The target was small ribosomal subunit protein uS8 from Candidatus Purcelliella pentastirinorum.

Target sequence: MLIMSLHDPISDMLVSINNGQKSNKTLIFVPNSNIKRNILLVLKNEGYIIDFEPNGYFIKIFLKYFNNKSVIEYIKRVSSPGLRVYKPSNQLPKVLSGLGIAIVSTSQGIMTDKDARKRRIGGEIICYIA

Starting minibinder: SPAEKKFKAEQMLIAVFNNVDLTDKEIDKAIKGFEKVKDEKELMKLMKKVLSEENYQKAKEVLAQ

Modelled complex:
């Protein structure tokens, strides 16, 4: 928590998801924000979480498991407030040779590396998910 | 400021939600009641009102860390 107090709310959410999965929780809560909702929408559409429900001050995140193991196996925060990481479309990384995703913040919204490549746009690499 | 006090209370309630095994009913009541909470003191009153005694004590322990 103290390291996260450098005010990286995205990293705080990713840590909460990881910790919740390690504890086999079905539901966790994080503070609500626009960027978090957009990231969670990508996670839901890619099948990494069951769902999320914004509620004013909170977001309920419904964690997903398969065969008693979390669907999300690996989370890495890439860009941070102190060191942003931007890549053009032709340099967007493939996570685990395409078995995972990079979540990219672009001028057209938050999307996967695959979608950003298809649109030929680059952006800030928020995190890797596998 | 009033917004900062509300935000702090929000963070406290989230810590409780994520670290105490509350029932669905307790969670729903806390979310509904949080709308009118303005600071930490009012949050503690809300939790004392809507949580079981056992879960209220667990919440206090979580927040003392």
């Amino acid at each position: 928590m103290l390291i996260m107090s450098l005010h990286d709310p995205i990293s705080d959410m990713l840590v909460s998801i990881n910790n919740g999965q390690k504890s086999n929780k079905t539901l966790i809560f994080v503070p609500n924000s626009n960027i978090k909702r957009n990231i969670l929408l990508v996670l839901k559409n890619e099948g990494y979480i069951i769902d999320f429900e914004p509620n004013g001050y909170f977001i309920k995140i419904f964690l997903k498991y398969f065969n008693n193991k979390s669907v999300i196996e690996y989370i890495k925060r890439v860009s941070s407030p102190g060191l942003r990481v931007y890549k053009p479309s032709n340099q967007l990384p493939k996570v685990l040779s395409g078995l995972g995703i990079a979540i990219v913040s672009t001028s057209q919204g938050i999307m996967t590396d695959k979608d950003a490549r298809k649109r030929r746009i680059g952006g800030e690499i928020i995190c890797y998910i596998a | 400021s009033p917004a900062e006090k509300k935000f702090k209370a929000e963070q406290m309630l989230i810590a409780v939600f994520n670290n105490v095994d509350l029932t669905d009913k307790e969670i729903d009541k806390a979310i509904k009641g949080f709308e009118k909470v303005k600071d930490e003191k009012e949050l503690m009153k809300l939790m004392k009102k809507v949580l079981s005694e056992e879960n209220y004590q667990k919440a206090k322990e979580v927040l003392a860390q």

All the structures and binding effects described here were computed, and however reasonable they look, none was measured.

The first mutant carried N19Q, in helix 1 of the binder, where the asparagine only grazed the target's K25. Predicted affinity was essentially unchanged. The longer glutamine found no lasting partner, suggesting that this position contributed little, and the starting design remained the parent sequence.

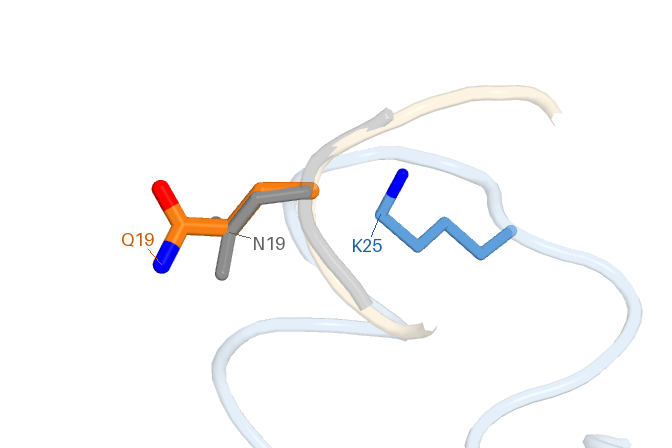
N19Q beside target K25, with the old side chain in gray, the new one in orange and the target in blue. Only one of the repeated predictions is pictured each time, with dashes for its possible hydrogen bonds; the discussion ignores those that don't recur across predictions.

F34L replaced a helix 2 phenylalanine that rested against target Y57 and F58. The edit made no real difference to predicted affinity and was not kept. Leucine touched the same rings, so in this sequence a smaller hydrophobic side chain could apparently stand in.

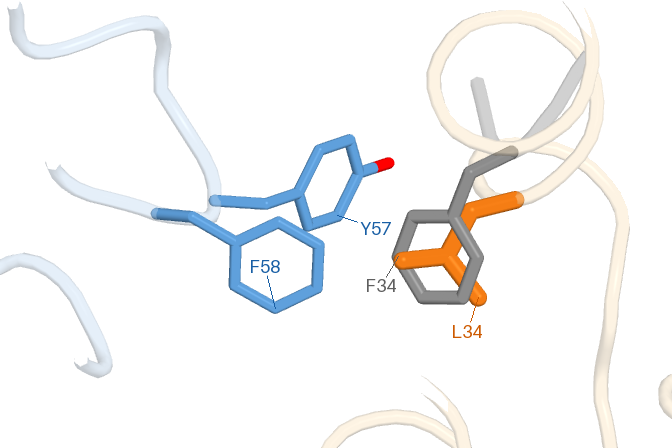
F34L with target Y57 and F58.

K6A trimmed back a helix 1 lysine that lay along target Y57. Predicted affinity held about level, and the parent sequence stayed. Alanine made no consistent contact with the target, which implied that the lysine's contact was worth little.

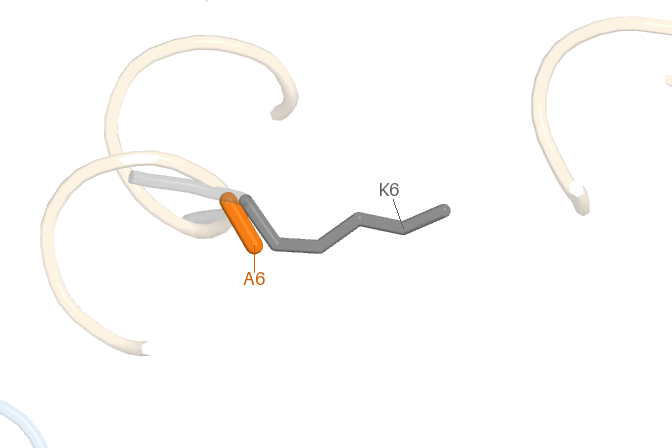
K6A, with the old binder overlaid on the new pose and no target residue near enough to draw.

F17M exchanged the helix 1 ring that sat against target F29 for a methionine. Predicted affinity increased, and this mutant became the parent sequence. M17 kept the F29 contact and also reached target F58. A flexible, unbranched side chain could probably fit against both aromatic residues in a way the rigid ring could not.

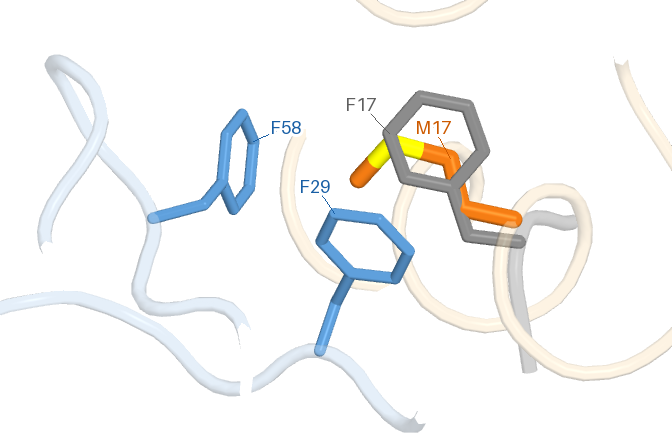
F17M with target F29 and F58.

Q11H changed a helix 1 glutamine that only brushed target P31. With predicted affinity about the same, the edit was left behind. Histidine did settle against P31, and binder I14 picked up target V30, but binder E10 lost P31 and binder I31 lost target N55. The gains and losses may have cancelled.

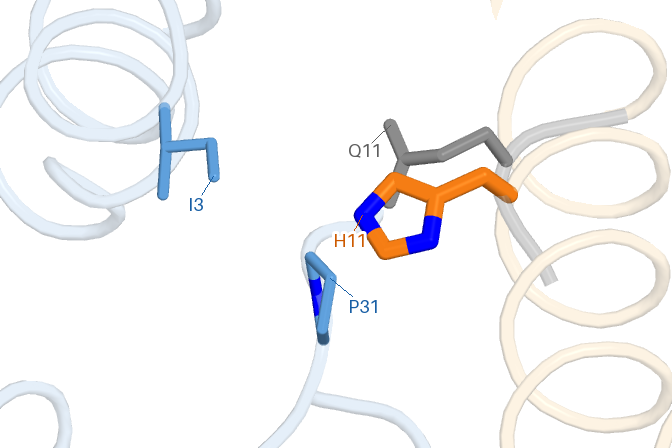
Q11H with target I3 and P31.

In helix 2, I31L moved the branch point of a side chain that touched target N55 and F58. This decreased predicted affinity, so the isoleucine stayed. Leucine held F58 but not N55, while binder E10 and N18 lost contact with target P31 and I28, respectively. Since the two isomers are similarly hydrophobic, shape was the likely problem.

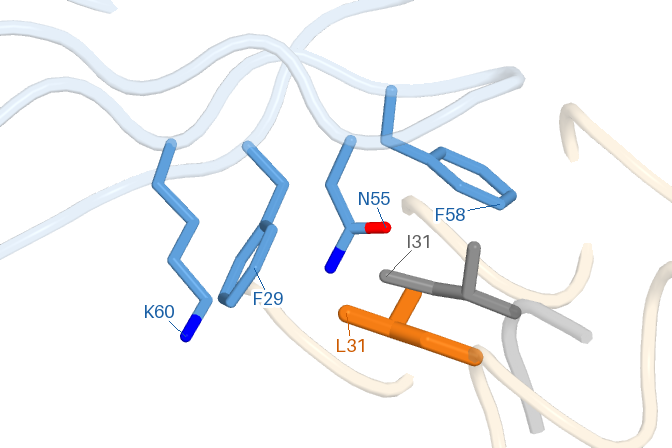
I31L with target F29, N55, F58 and K60.

F34H put an imidazole in place of the binder's phenyl ring against target Y57 and F58. The mutant showed a decrease in predicted affinity and was dropped. Histidine retained only F58. Being smaller and more polar, it presumably made a poorer partner for this aromatic patch.

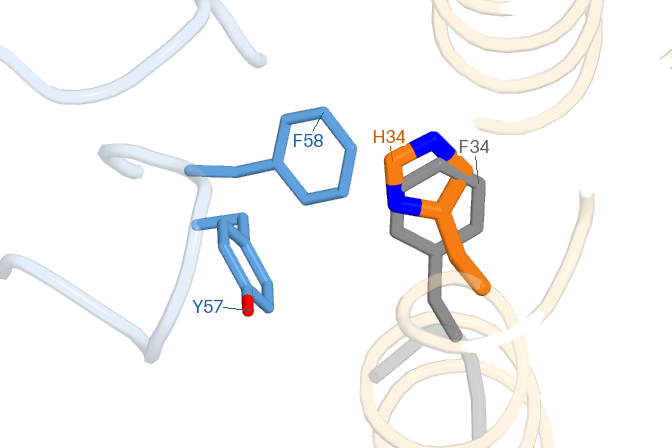
F34H with target Y57 and F58.

E10K reversed the charge of a helix 1 glutamate that leaned on target P31 and F58. Predicted affinity fell sharply, and the edit was discarded. The complex could not be modelled with confidence, leaving no new contacts to interpret. A long, positively charged side chain may have been hard to accommodate by this nonpolar surface, though the contacts did not explain why glutamate was tolerated so much better.

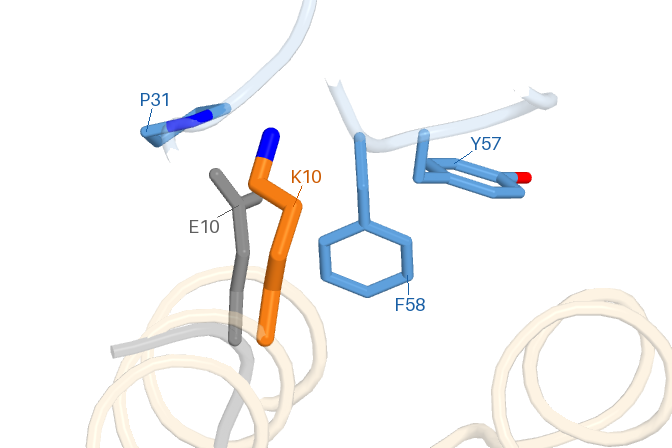
E10K with target P31, Y57 and F58.

I14W enlarged another helix 1 residue in contact with target P31 and F58. The result was a large decrease in predicted affinity, and the parent sequence was retained. No reliable binding arrangement emerged. I14 sat in the middle of the binder's contact face, where an indole was plausibly too bulky to let the surrounding residues meet the target.

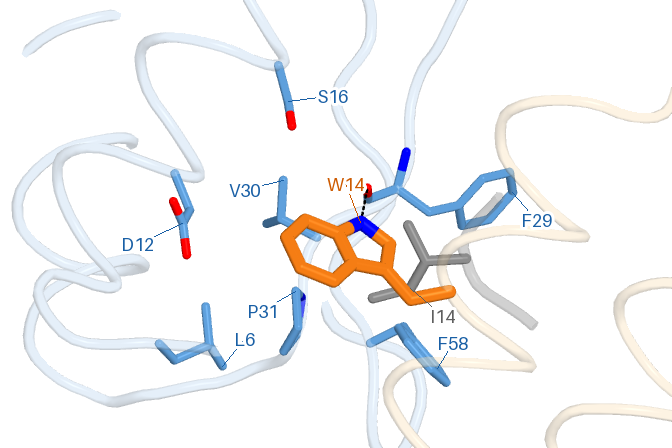
I14W with target L6, D12, S16, F29, V30, P31 and F58.

K6M swapped the binder lysine alongside target Y57 for an uncharged chain of similar length. Predicted affinity hardly moved, so the lysine stayed. Methionine touched Y57 too. Together with the alanine mutant, this suggested that neither charge nor reach mattered much at position 6.

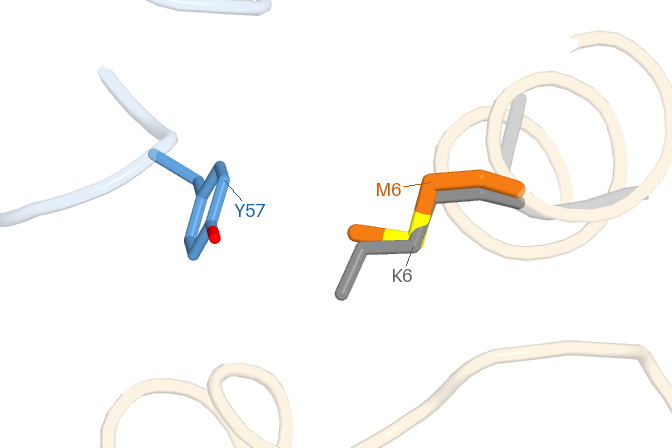
K6M with target Y57.

I31M placed an unbranched chain where the binder's isoleucine met target N55 and F58. An increase in predicted affinity followed, making the mutant with both M17 and M31 the parent sequence. M31 preserved those contacts and extended to target F29 and K60, while binder I14 gained target V30. Methionine's length and flexibility probably let it cover surface that neither isoleucine nor leucine could reach.

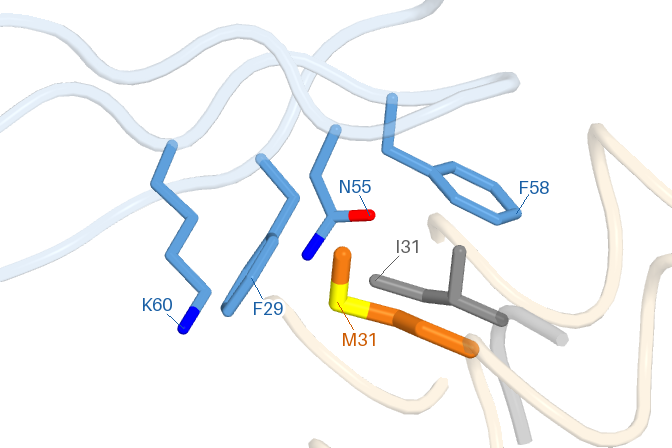
I31M with target F29, N55, F58 and K60.

M17L shortened and branched the helix 1 side chain that spanned target F29 and F58. Predicted affinity decreased, and methionine was kept. Like the original phenylalanine, leucine touched only F29, and binder E10 lost its F58 contact as well. This supported the idea that position 17 benefited from reaching both rings, beyond simply being hydrophobic.

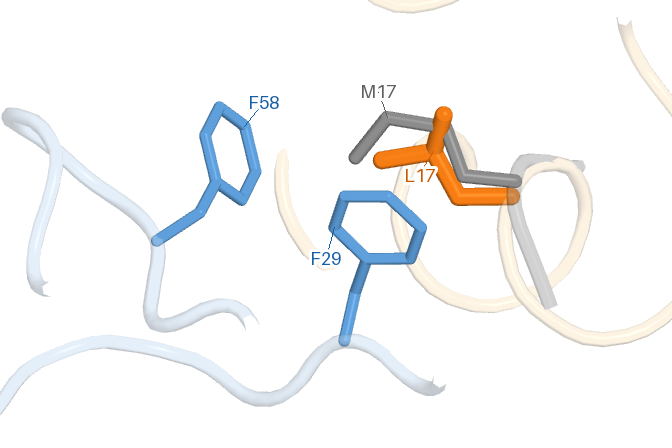
M17L with target F29 and F58.

F34K introduced a lysine where the binder's phenylalanine lay on target Y57 and F58. It brought a steep decrease in predicted affinity and was not carried forward. The modelling gave no dependable placement for this mutant. Lysine can sit against aromatic rings, but here the loss of a broad nonpolar surface and the cost of partly burying a charge probably outweighed any such benefit.

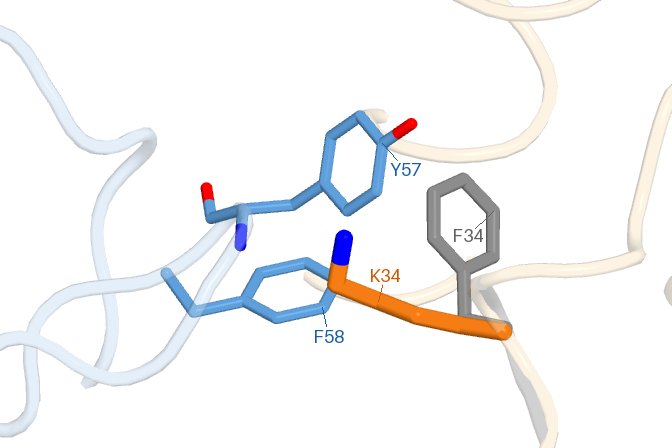
F34K overlaid on the earlier design's pose, with target Y57 and F58.

I14R replaced the binder isoleucine that by now touched target V30, P31 and F58. Predicted affinity decreased greatly, leaving the parent sequence in place. There was no trustworthy model of the complex to inspect. Arginine is both large and charged, so its result, like tryptophan's, was consistent with a snug site suited to a compact hydrophobic residue.

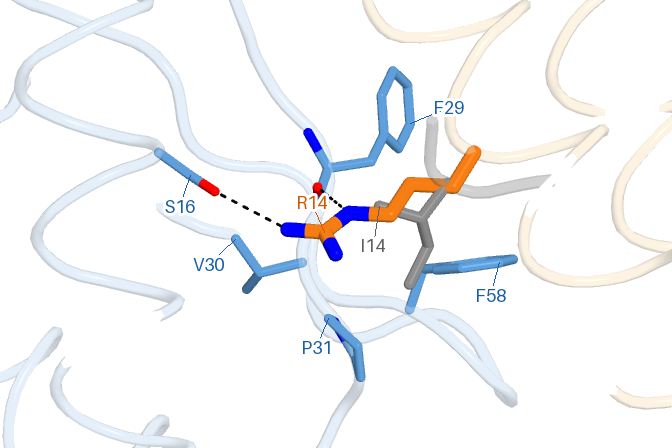
I14R with target S16, F29, V30, P31 and F58.

F34W offered a larger ring system at the binder's contact with target Y57 and F58. Predicted affinity went down, and the edit was set aside. Tryptophan still touched both residues, but binder K6 lost Y57, and a salt bridge between binder D28 and target K60 disappeared. The extra bulk may have nudged the binder out of its preferred seating.

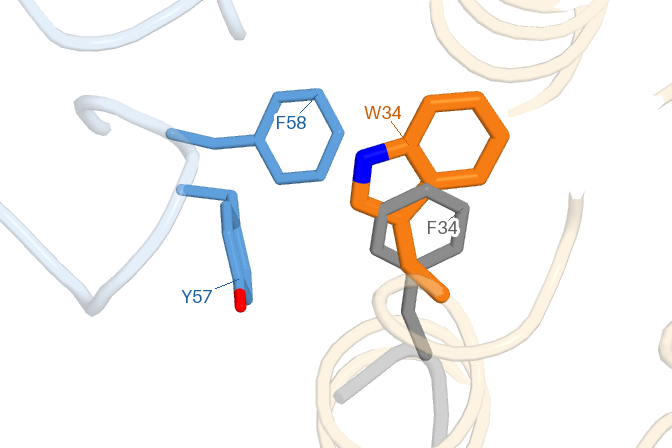
F34W with target Y57 and F58.

F34L was then tried in the parent sequence containing M17 and M31, again removing the ring that touched target Y57 and F58. Predicted affinity dropped by a wide margin, so F34 stayed. The binder could no longer be placed with any certainty, although the same edit had been neutral in the starting design. The contacts did not explain the difference. Perhaps the flexible methionines made the interface more reliant on a rigid ring at position 34, but no mutant separated their effects.

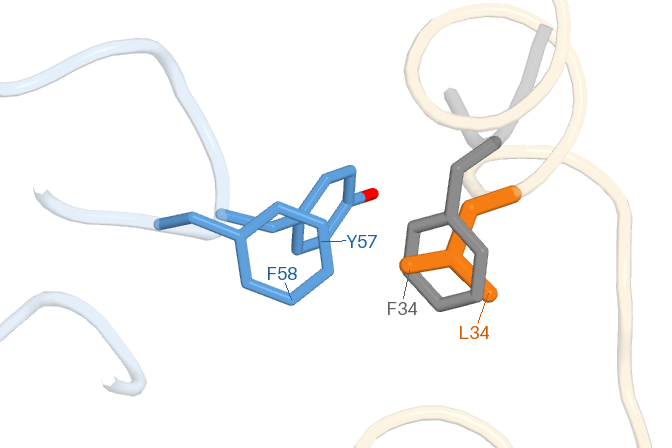
F34L with target Y57 and F58.

E10L removed the charge from a helix 1 residue whose only contact in this parent sequence was target F58. Predicted affinity increased greatly, and the mutant became the parent sequence. Leucine nestled against target P31, Y57 and F58, and the gain came despite the loss of the salt bridge from binder D28 to target K60. It probably covered this nonpolar patch without the desolvation cost that glutamate or lysine would have paid.

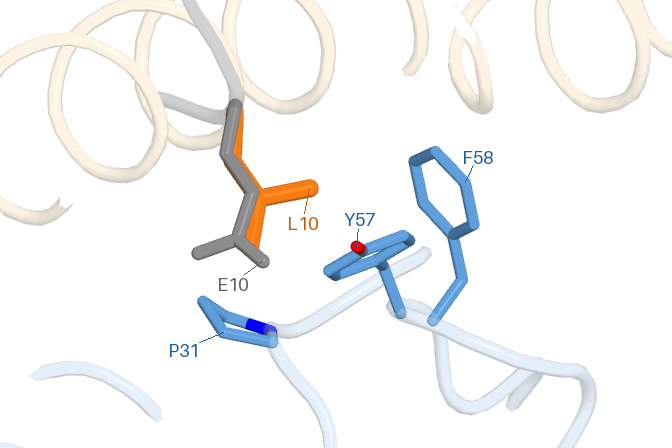
E10L with target P31, Y57 and F58.

The best design overall therefore combined F17M, I31M and E10L. It had a confidently modelled interface and far higher predicted affinity than the starting minibinder.

Final sequence: SPAEKKFKALQMLIAVMNNVDLTDKEIDKAMKGFEKVKDEKELMKLMKKVLSEENYQKAKEVLAQ

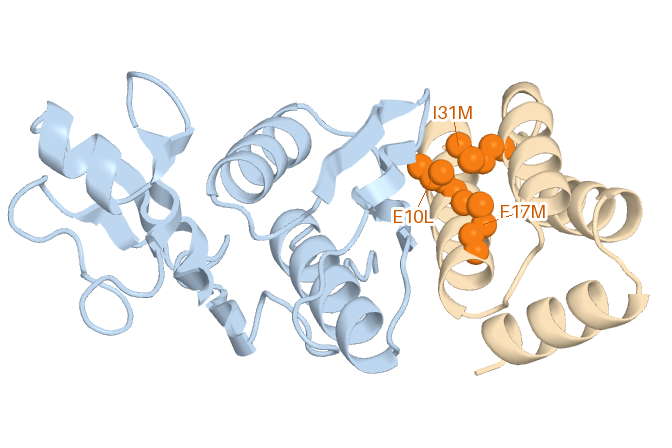
The whole final complex, with the target in pale blue, the binder in pale orange and the side chains that differ from the start as orange spheres.

Taken together, the predictions favored well-fitted hydrophobic coverage of the target's F29, V30, P31, Y57 and F58, with F58 as the hub. On binder helix 1, that meant leucine at position 10, a compact isoleucine at 14 and a flexible methionine at 17 spanning F29 and F58. On helix 2, it meant methionine at 31, reaching out to target N55 and K60, and phenylalanine at 34 against Y57 and F58. Binder N18 hydrogen-bonded with target K25 and the backbone of F29, while binder L13 and I27 added nonpolar contacts and binder E35 touched target Y57, but none of these was edited, so their importance was untested.

The edits tried at binder positions 6, 11 and 19 made little predicted difference, and the salt bridge to target K60 appeared dispensable. The predictions argued against charge at position 10, tryptophan or arginine at 14, and leucine at 17 or 31. At position 34 they disfavored polar, charged or larger side chains, and with both methionines present even leucine, so an edit tolerated in one parent sequence needed checking again in the next.